Scientist: The target is the single-stranded nucleic acid binding R3H domain-containing protein (spoIIIJ-associated protein) from Bacteria candidate phyla.

Target sequence: MKIQEYLEKLIKHLGVEDDFEIVLEETDDRLKIAITVPSSDVALLIGNHGETLEALELLTKLSFKDDFVGKRIMLDVNEYRAALENRLKEKAISMAQLVLETKEAQEMYGLNSYERFLVHSVLAEDESLSGIESVSEDRDEERVLVIKLKEA

Starting nanobody: QVQLQESGGGLVQAGGSLRLSCAASEHTFSLYLMGWFRQAPGKEREFVAAIFLENDSTYYADSVKGRFTISRDNAKRTQYLQMSSLKPEDTAVYYCAASDRFGDLYSSREYGYWGQGTQVTVSS

In silico complex, binder last:
Amino acid sequence: MKIQEYLEKLIKHLGVEDDFEIVLEETDDRLKIAITVPSSDVALLIGNHGETLEALELLTKLSFKDDFVGKRIMLDVNEYRAALENRLKEKAISMAQLVLETKEAQEMYGLNSYERFLVHSVLAEDESLSGIESVSEDRDEERVLVIKLKEA
Amino acid sequence: QVQLQESGGGLVQAGGSLRLSCAASEHTFSLYLMGWFRQAPGKEREFVAAIFLENDSTYYADSVKGRFTISRDNAKRTQYLQMSSLKPEDTAVYYCAASDRFGDLYSSREYGYWGQGTQVTVSS
């Protein structure tokens, strides 16, 4: 079964009946799959905190591993991953700058594991924030991301 | 299930170089992170380096930044830690680790797959 037919079948099974588009972009080391659905149907493919999207990506990777040898298959729906990354990047940098200015730690709540990873990675990659560290801490019912000054 | 095997440890003089390898038993496309931790005698296991498999972004502990380089070779399902300008303080058992979920890239608790470890000893 071709990958586009596979994805069309999955999308329909999740309840998206019409008006979706699949664009494939293949490079030497990546296969990027962009799915566009009506905004009213996006939640069917994204799920709570992107969990459905992660599951769809994994199933696609496993089903087509032999068809795209040496390539990492990557899946996104309505640019959800890019939009989430941009929002979290802006917030994390702003909070880190506030830590540098005030010398007081800042905390982010309500993030899932993917969102915490994005914040950690953004802060680690920004050279202007080299005095900042980030750590996730368990607090009762949730995991809190703490942005603070590195200890000397 | 992915199994990890380290190699390349040994004895090296201060200022020297060493390359560690970590081979995975199968394809790594269900993994998000691969990395290295180390543990010196009497100390806690500490983060050394990681690579994010989706885009090859790399992350390093401050103590090794500029001296160590993590990389990977998809064709061989292998990641490498190139260690340069080695110091006696780098003496430790080095562990290859991998995660099939997102989380703290610095915390060993977020890595579900571990190798057996390889000893690196840096003599002064």

Colleague: The structures and binding effects described here, however plausible, are computed rather than measured.

Scientist: The first round mutates the binder with L31→N in CDR1 and L105→M in CDR3. What happens?

Colleague: The pair is predicted to weaken binding, so the starting design remains our template, the best design so far. L31 only grazes the target's R72, while L105 rests against its F117 and H120. Flexible methionine may fit those rings less snugly, but the variant has no reliable pose, and either mutation could be responsible.

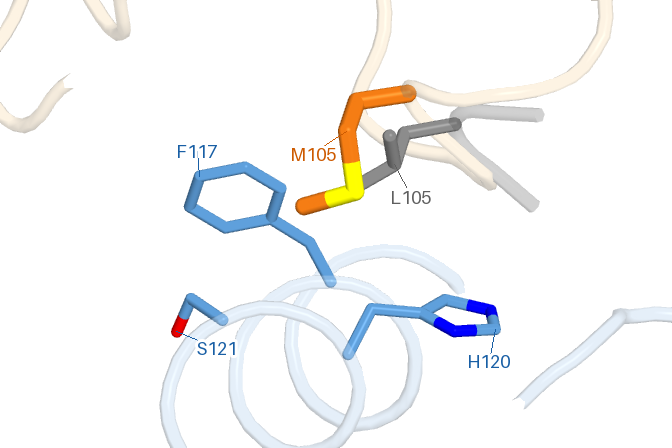
L105→M is shown near target F117, H120 and S121, with the old side chain gray, the new one orange and target residues blue. In every panel, a dashed line is a polar contact in that particular model; the text goes by what most predictions agree on, which may be fewer bonds.

Scientist: What about F52→E in CDR2 with F102→Y in CDR3?

Colleague: That variant is predicted to bind far worse. Both phenylalanines lie against target F117, and F102 also meets target Y114. The new contacts are uncertain, but placing a charge beside a nonpolar ring plausibly costs more than adding a hydroxyl.

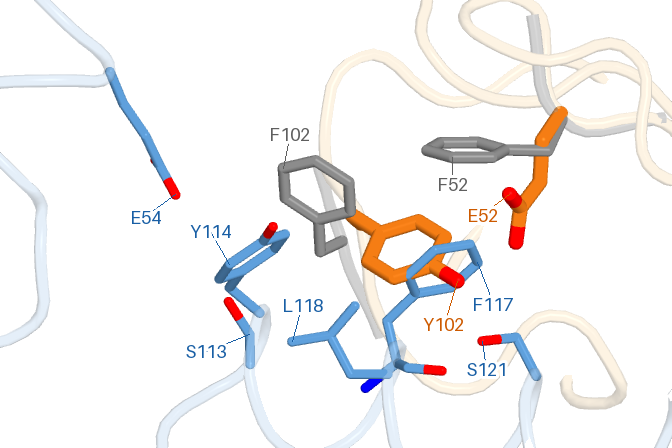
F52→E and F102→Y are overlaid on the template's pose near target Y114 and F117.

Scientist: And L53→H with S57→A, both in CDR2?

Colleague: They are predicted to diminish binding greatly. In the template, L53 has a backbone hydrogen bond with target R72, and S57 hydrogen-bonds to target E125. Alanine lacks serine's hydroxyl, and histidine might shift the loop, though the variant cannot be placed well enough to tell.

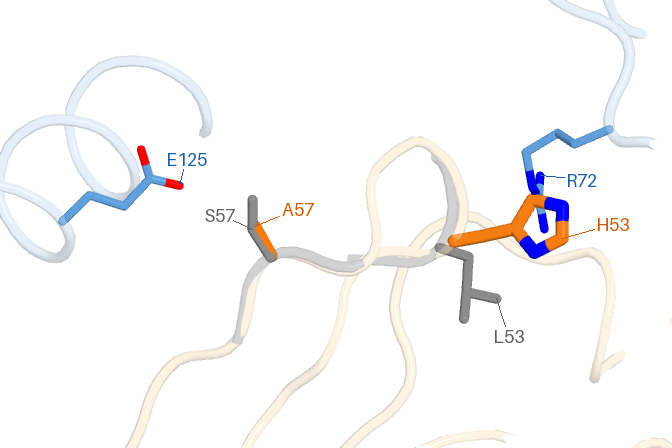
L53→H and S57→A are overlaid on the template's pose near target R72 and E125.

Scientist: How do T28→R and S30→F in CDR1 fare with R109→K in CDR3?

Colleague: Binding is predicted to weaken sharply. T28 has a backbone hydrogen bond with target R72, S30 brushes target L58, and R109 forms a salt bridge with target D138. No dependable pose emerges, so repulsion between arginines, crowding by phenylalanine and lysine's shorter reach are all just possibilities.

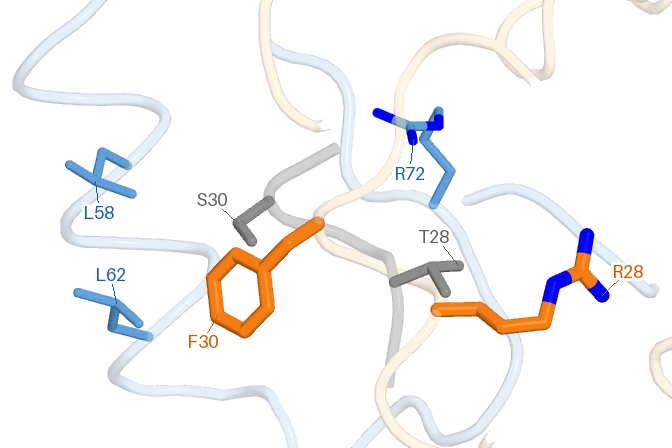
T28→R and S30→F appear with target L58, L62 and R72.

Scientist: What if each loop changes, with L31→T, Y59→R and G103→R?

Colleague: This design is predicted to bind much worse. Y59, in CDR2, lies along a target helix at S121, A124 and E125, hydrogen-bonding to that glutamate. G103 skims target S113 and F117, and L31 makes little contact. The new arrangement is unclear, but I suspect the lost ring or the bulk replacing glycine.

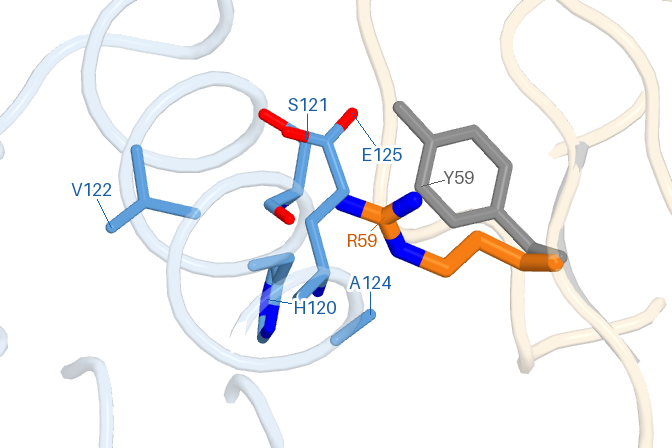
Y59→R is overlaid on the template's pose near target S121, A124 and E125.

Scientist: And F29→R with L31→R in CDR1?

Colleague: Together they are predicted to diminish binding. F29 leans on the target's K61 and K65, and both binder residues adjoin its R72. That patch is already positive, so added arginines may be repelled, although there is no trustworthy pose to show it.

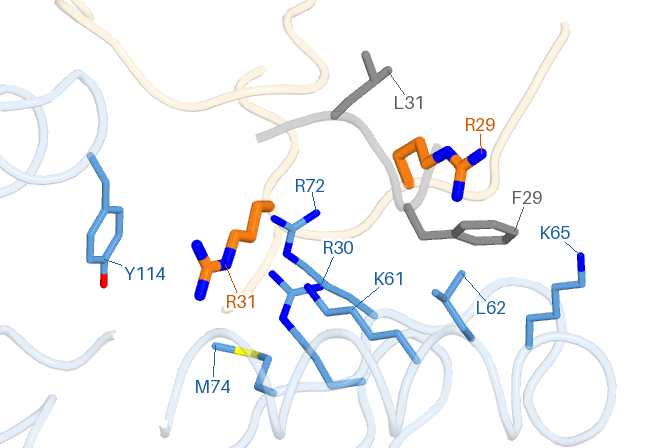
F29→R and L31→R appear with target K61, L62, K65 and R72.

Scientist: This round combines Y32→K in CDR1, F52→N in CDR2 and D104→E in CDR3. What is the result?

Colleague: It is predicted to boost binding, and all three mutations enter the template. Y32 hardly reaches target E57, whereas K32 forms a salt bridge with it, despite the target's K61 nearby. E104 keeps aspartate's hydrogen bond to target S136 and salt bridge to R143, and adds a bridge to target R116, probably through its longer reach. N52 loses most of the contact with target F117. The new charge pairs may outweigh that loss, but no mutation is tested alone.

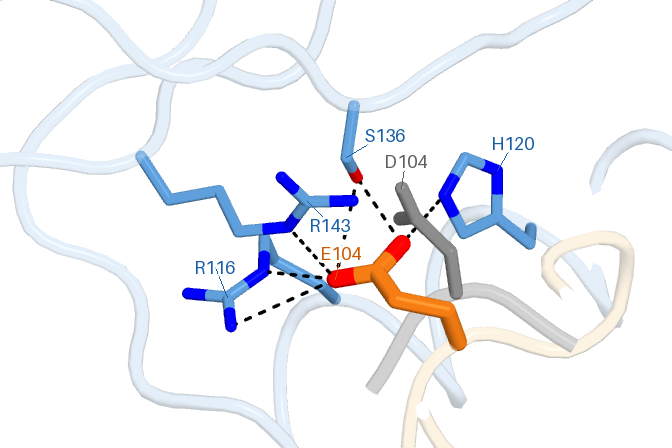
D104→E appears with target R116, H120, S136 and R143.

Scientist: What follows from Y59→D in CDR2 and Y106→K in CDR3?

Colleague: They are predicted to weaken binding severely. Y59 sits against target S121 and E125, and Y106 against target H120. The variant's contacts are unresolved, but both rings are gone, and aspartate could repel the target's E125.

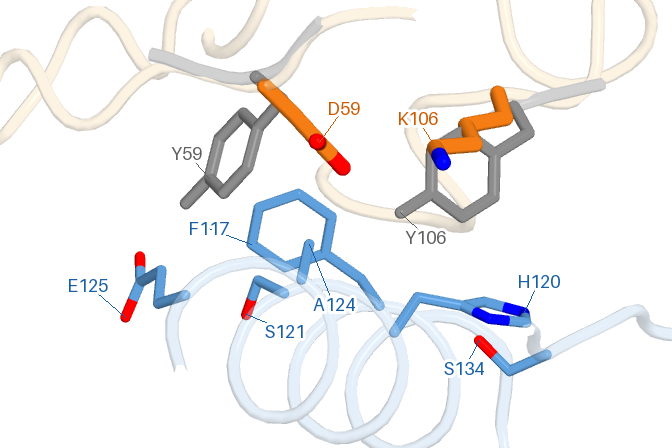
Y59→D and Y106→K are overlaid on the template's pose near target H120, S121 and E125.

Scientist: How about the binder's E54→D in CDR2, with L105→Y in CDR3?

Colleague: That design is predicted to bind far better and becomes the template. Like the glutamate, D54 has a backbone hydrogen bond with target R30, touches M74 and lies near the like-charged E57. It also gains salt bridges to target K61 and R72, suggesting that the shorter acid positions its charge better. Y105 presents a ring to target F117 and H120, which leucine also contacts. Elsewhere, binder N52 and Y59 settle against F117, and E104 against target S136. Either mutation, or both, could drive the gain.

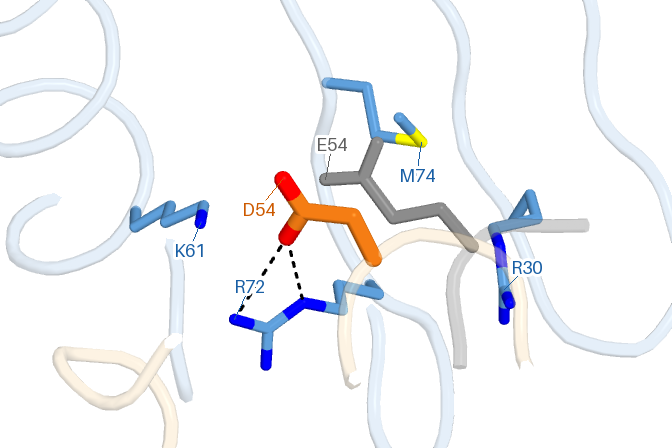
The binder's E54→D appears with target R30, K61, R72 and M74.

Scientist: And D54→Q together with Y106→Q?

Colleague: Binding is predicted to diminish greatly. Neutral glutamine cannot keep D54's salt bridges to target K61 and R72. The other mutation removes a tyrosine that contacts target H120 and V135 and hydrogen-bonds to the S136 backbone. Both losses could matter, though the resulting pose is uncertain.

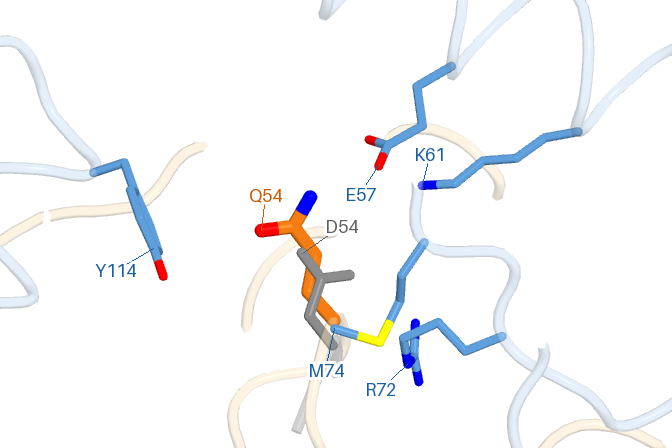
D54→Q appears with target E57, K61, R72 and M74.

Scientist: What do L33→P in CDR1 and G103→R in CDR3 do?

Colleague: The variant is predicted to bind much worse. L33 presses on target F117, with G103 just at that ring's edge. Proline may distort CDR1, and arginine may not fit where glycine does, but no clear pose distinguishes these explanations.

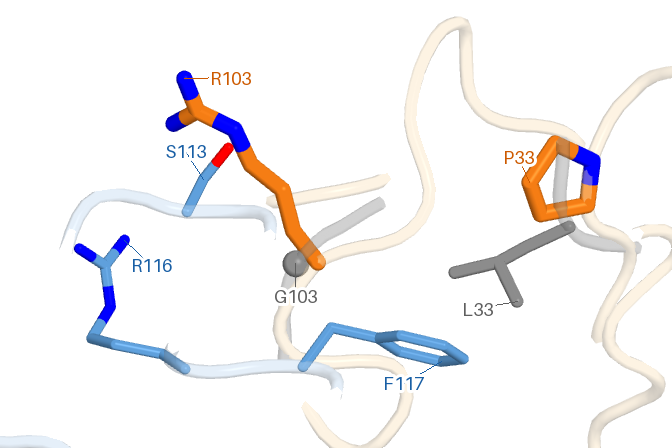
L33→P and G103→R are overlaid on the template's pose near target S113, R116 and F117.

Scientist: Suppose we take S57→R and Y59→F in CDR2, plus Y106→F in CDR3?

Colleague: These are predicted to strengthen binding, and the template takes all three. Where S57 now only grazes target E125, R57 forms salt bridges with target E85 and E125. F59 keeps tyrosine's contacts with target F117, S121 and E125. F106 stays on target H120 but gives up V135 and the bond to the S136 backbone, and binder E110 loses its bridge to target R143. Arginine's pairing may outweigh these losses, and the hydroxyls look dispensable.

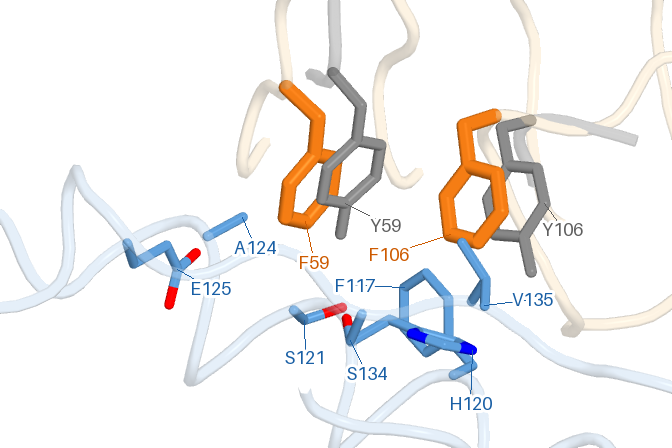
Y59→F and Y106→F appear with target F117, H120, S121, E125 and V135.

Scientist: What about S30→T in CDR1 and S107→D in CDR3?

Colleague: The pair is predicted to boost binding and joins the template. Neither serine has a steady target contact. T30 lightly touches target L58 and L62, while D107 still has no steady partner. Binder E110 regains its bridge to target R143, and binder R109 leaves both that arginine and its own bridge to target D138. Binder R101, meanwhile, approaches the like-charged R143. These mixed shifts don't clearly explain the gain.

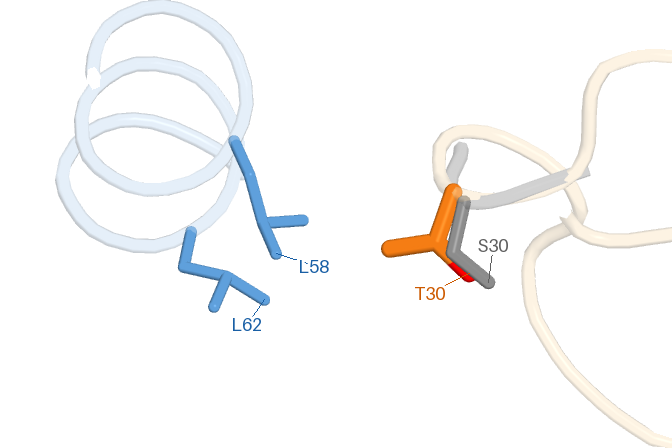
S30→T appears with target L58 and L62.

Scientist: And exchanging ring types in CDR3, with F102→Y and Y105→F?

Colleague: Binding is predicted to stay about the same, so the template is unchanged. Position 102 still meets target Y114 and F117 and keeps its backbone hydrogen bond with S113, while 105 still covers target F117 and H120. Binder R101 does lose a hydrogen bond to S113. Unless opposing effects cancel, the hydroxyls seem to matter little, which points toward F52→E as the likelier problem in the second round.

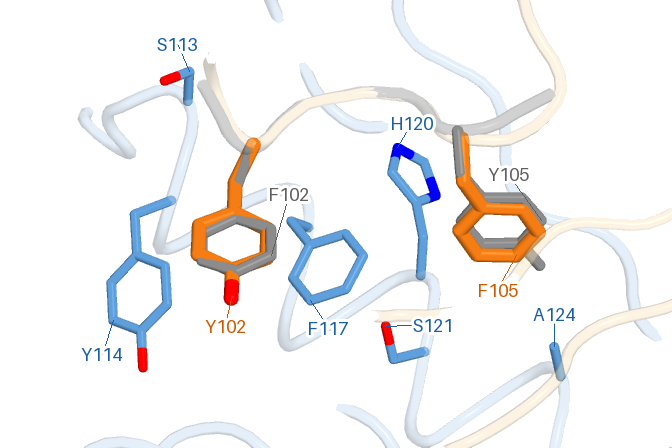
F102→Y and Y105→F appear with target S113, Y114, F117 and H120.

Scientist: How does the binder respond to T28→S, L53→F and F102→G, one in each loop?

Colleague: It is predicted to bind far worse. T28 and L53 both have backbone hydrogen bonds with target R72, which new side chains could disturb indirectly. Glycine removes the entire ring lying on target Y114 and F117. That is my main suspect, but the mutations come together and the variant has no reliable placement.

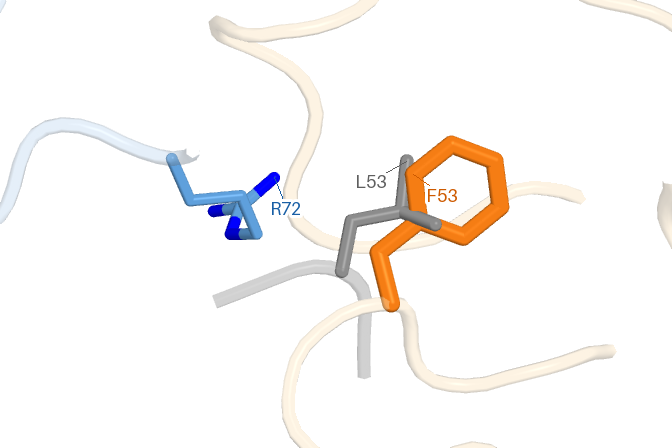
L53→F appears with target R72.

Scientist: And Y105→P with E110→S, both in CDR3?

Colleague: They are predicted to weaken binding substantially. P105 scarcely reaches target F117 and H120, which tyrosine covers, and S110 loses the salt bridge to target R143. Contacts shift elsewhere too: the binder's framework R72 gains a bridge to target D29, but binder N74 and R101 lose hydrogen bonds to target G70 and S113. Weaker CDR3 anchoring may let the whole nanobody shift.

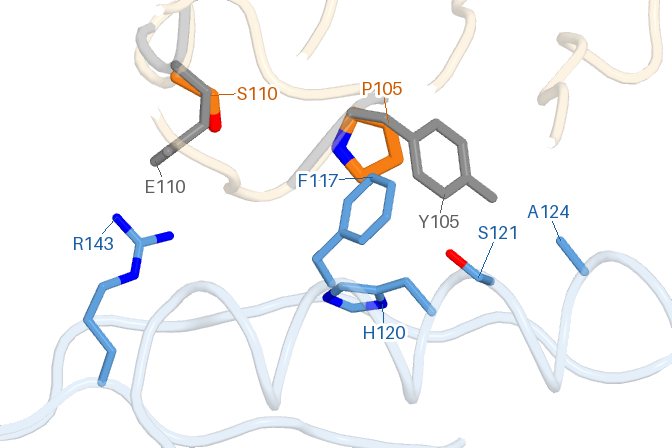
Y105→P and E110→S appear with target F117, H120 and R143.

Scientist: Which design comes out best overall?

Colleague: The current template, which is predicted to bind far better than the start, with a confidently modelled interface. It carries S30→T, Y32→K, F52→N, E54→D, S57→R, Y59→F, D104→E, L105→Y, Y106→F and S107→D.

Its sequence is: QVQLQESGGGLVQAGGSLRLSCAASEHTFTLKLMGWFRQAPGKEREFVAAINLDNDRTFYADSVKGRFTISRDNAKRTQYLQMSSLKPEDTAVYYCAASDRFGEYFDSREYGYWGQGTQVTVSS

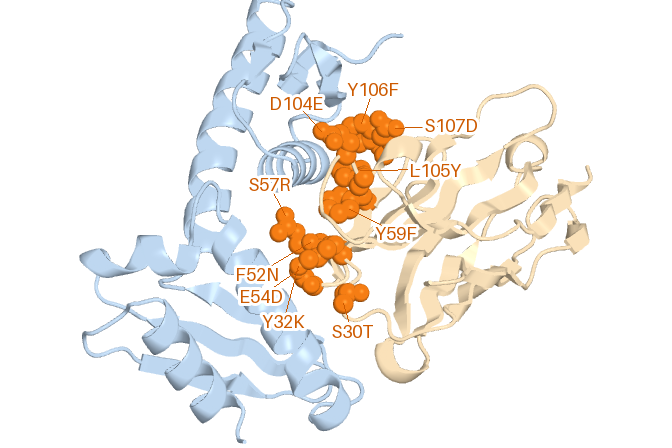
The whole complex shows the target in pale blue and the binder in pale orange, with side chains that differ from the start as orange spheres.

Scientist: So what does this target want from a binder?

Colleague: The predictions favor covering the target helix that bears Y114, F117 and H120, using binder L33 and aromatic rings at 59, 102, 105 and 106. Phenylalanine and tyrosine both seem acceptable at those ring positions. Binder F29 covers another patch at target L62 and K65, while CDR1 and CDR2 hold target R72 through backbone hydrogen bonds.

Around that core, the predictions favor complementary charges of suitable length. Binder K32 pairs with target E54 and E57, and binder R57 with target E85 and E125. A short acid at binder 54 meets target R72, a longer one at 104 reaches target R116 and R143, and binder E110 also pairs with R143.

Because the mutations come in groups, advice on single positions is inferred. Still, the predictions argue against removing the rings at 59, 102, 105 or 106, putting proline at 33 or 105, or placing an acid at 52 or arginine at 103. They also disfavor neutralizing the binder's acids at 54 and 110, and pointing CDR1 arginines at the target's positive K61, K65 and R72 patch.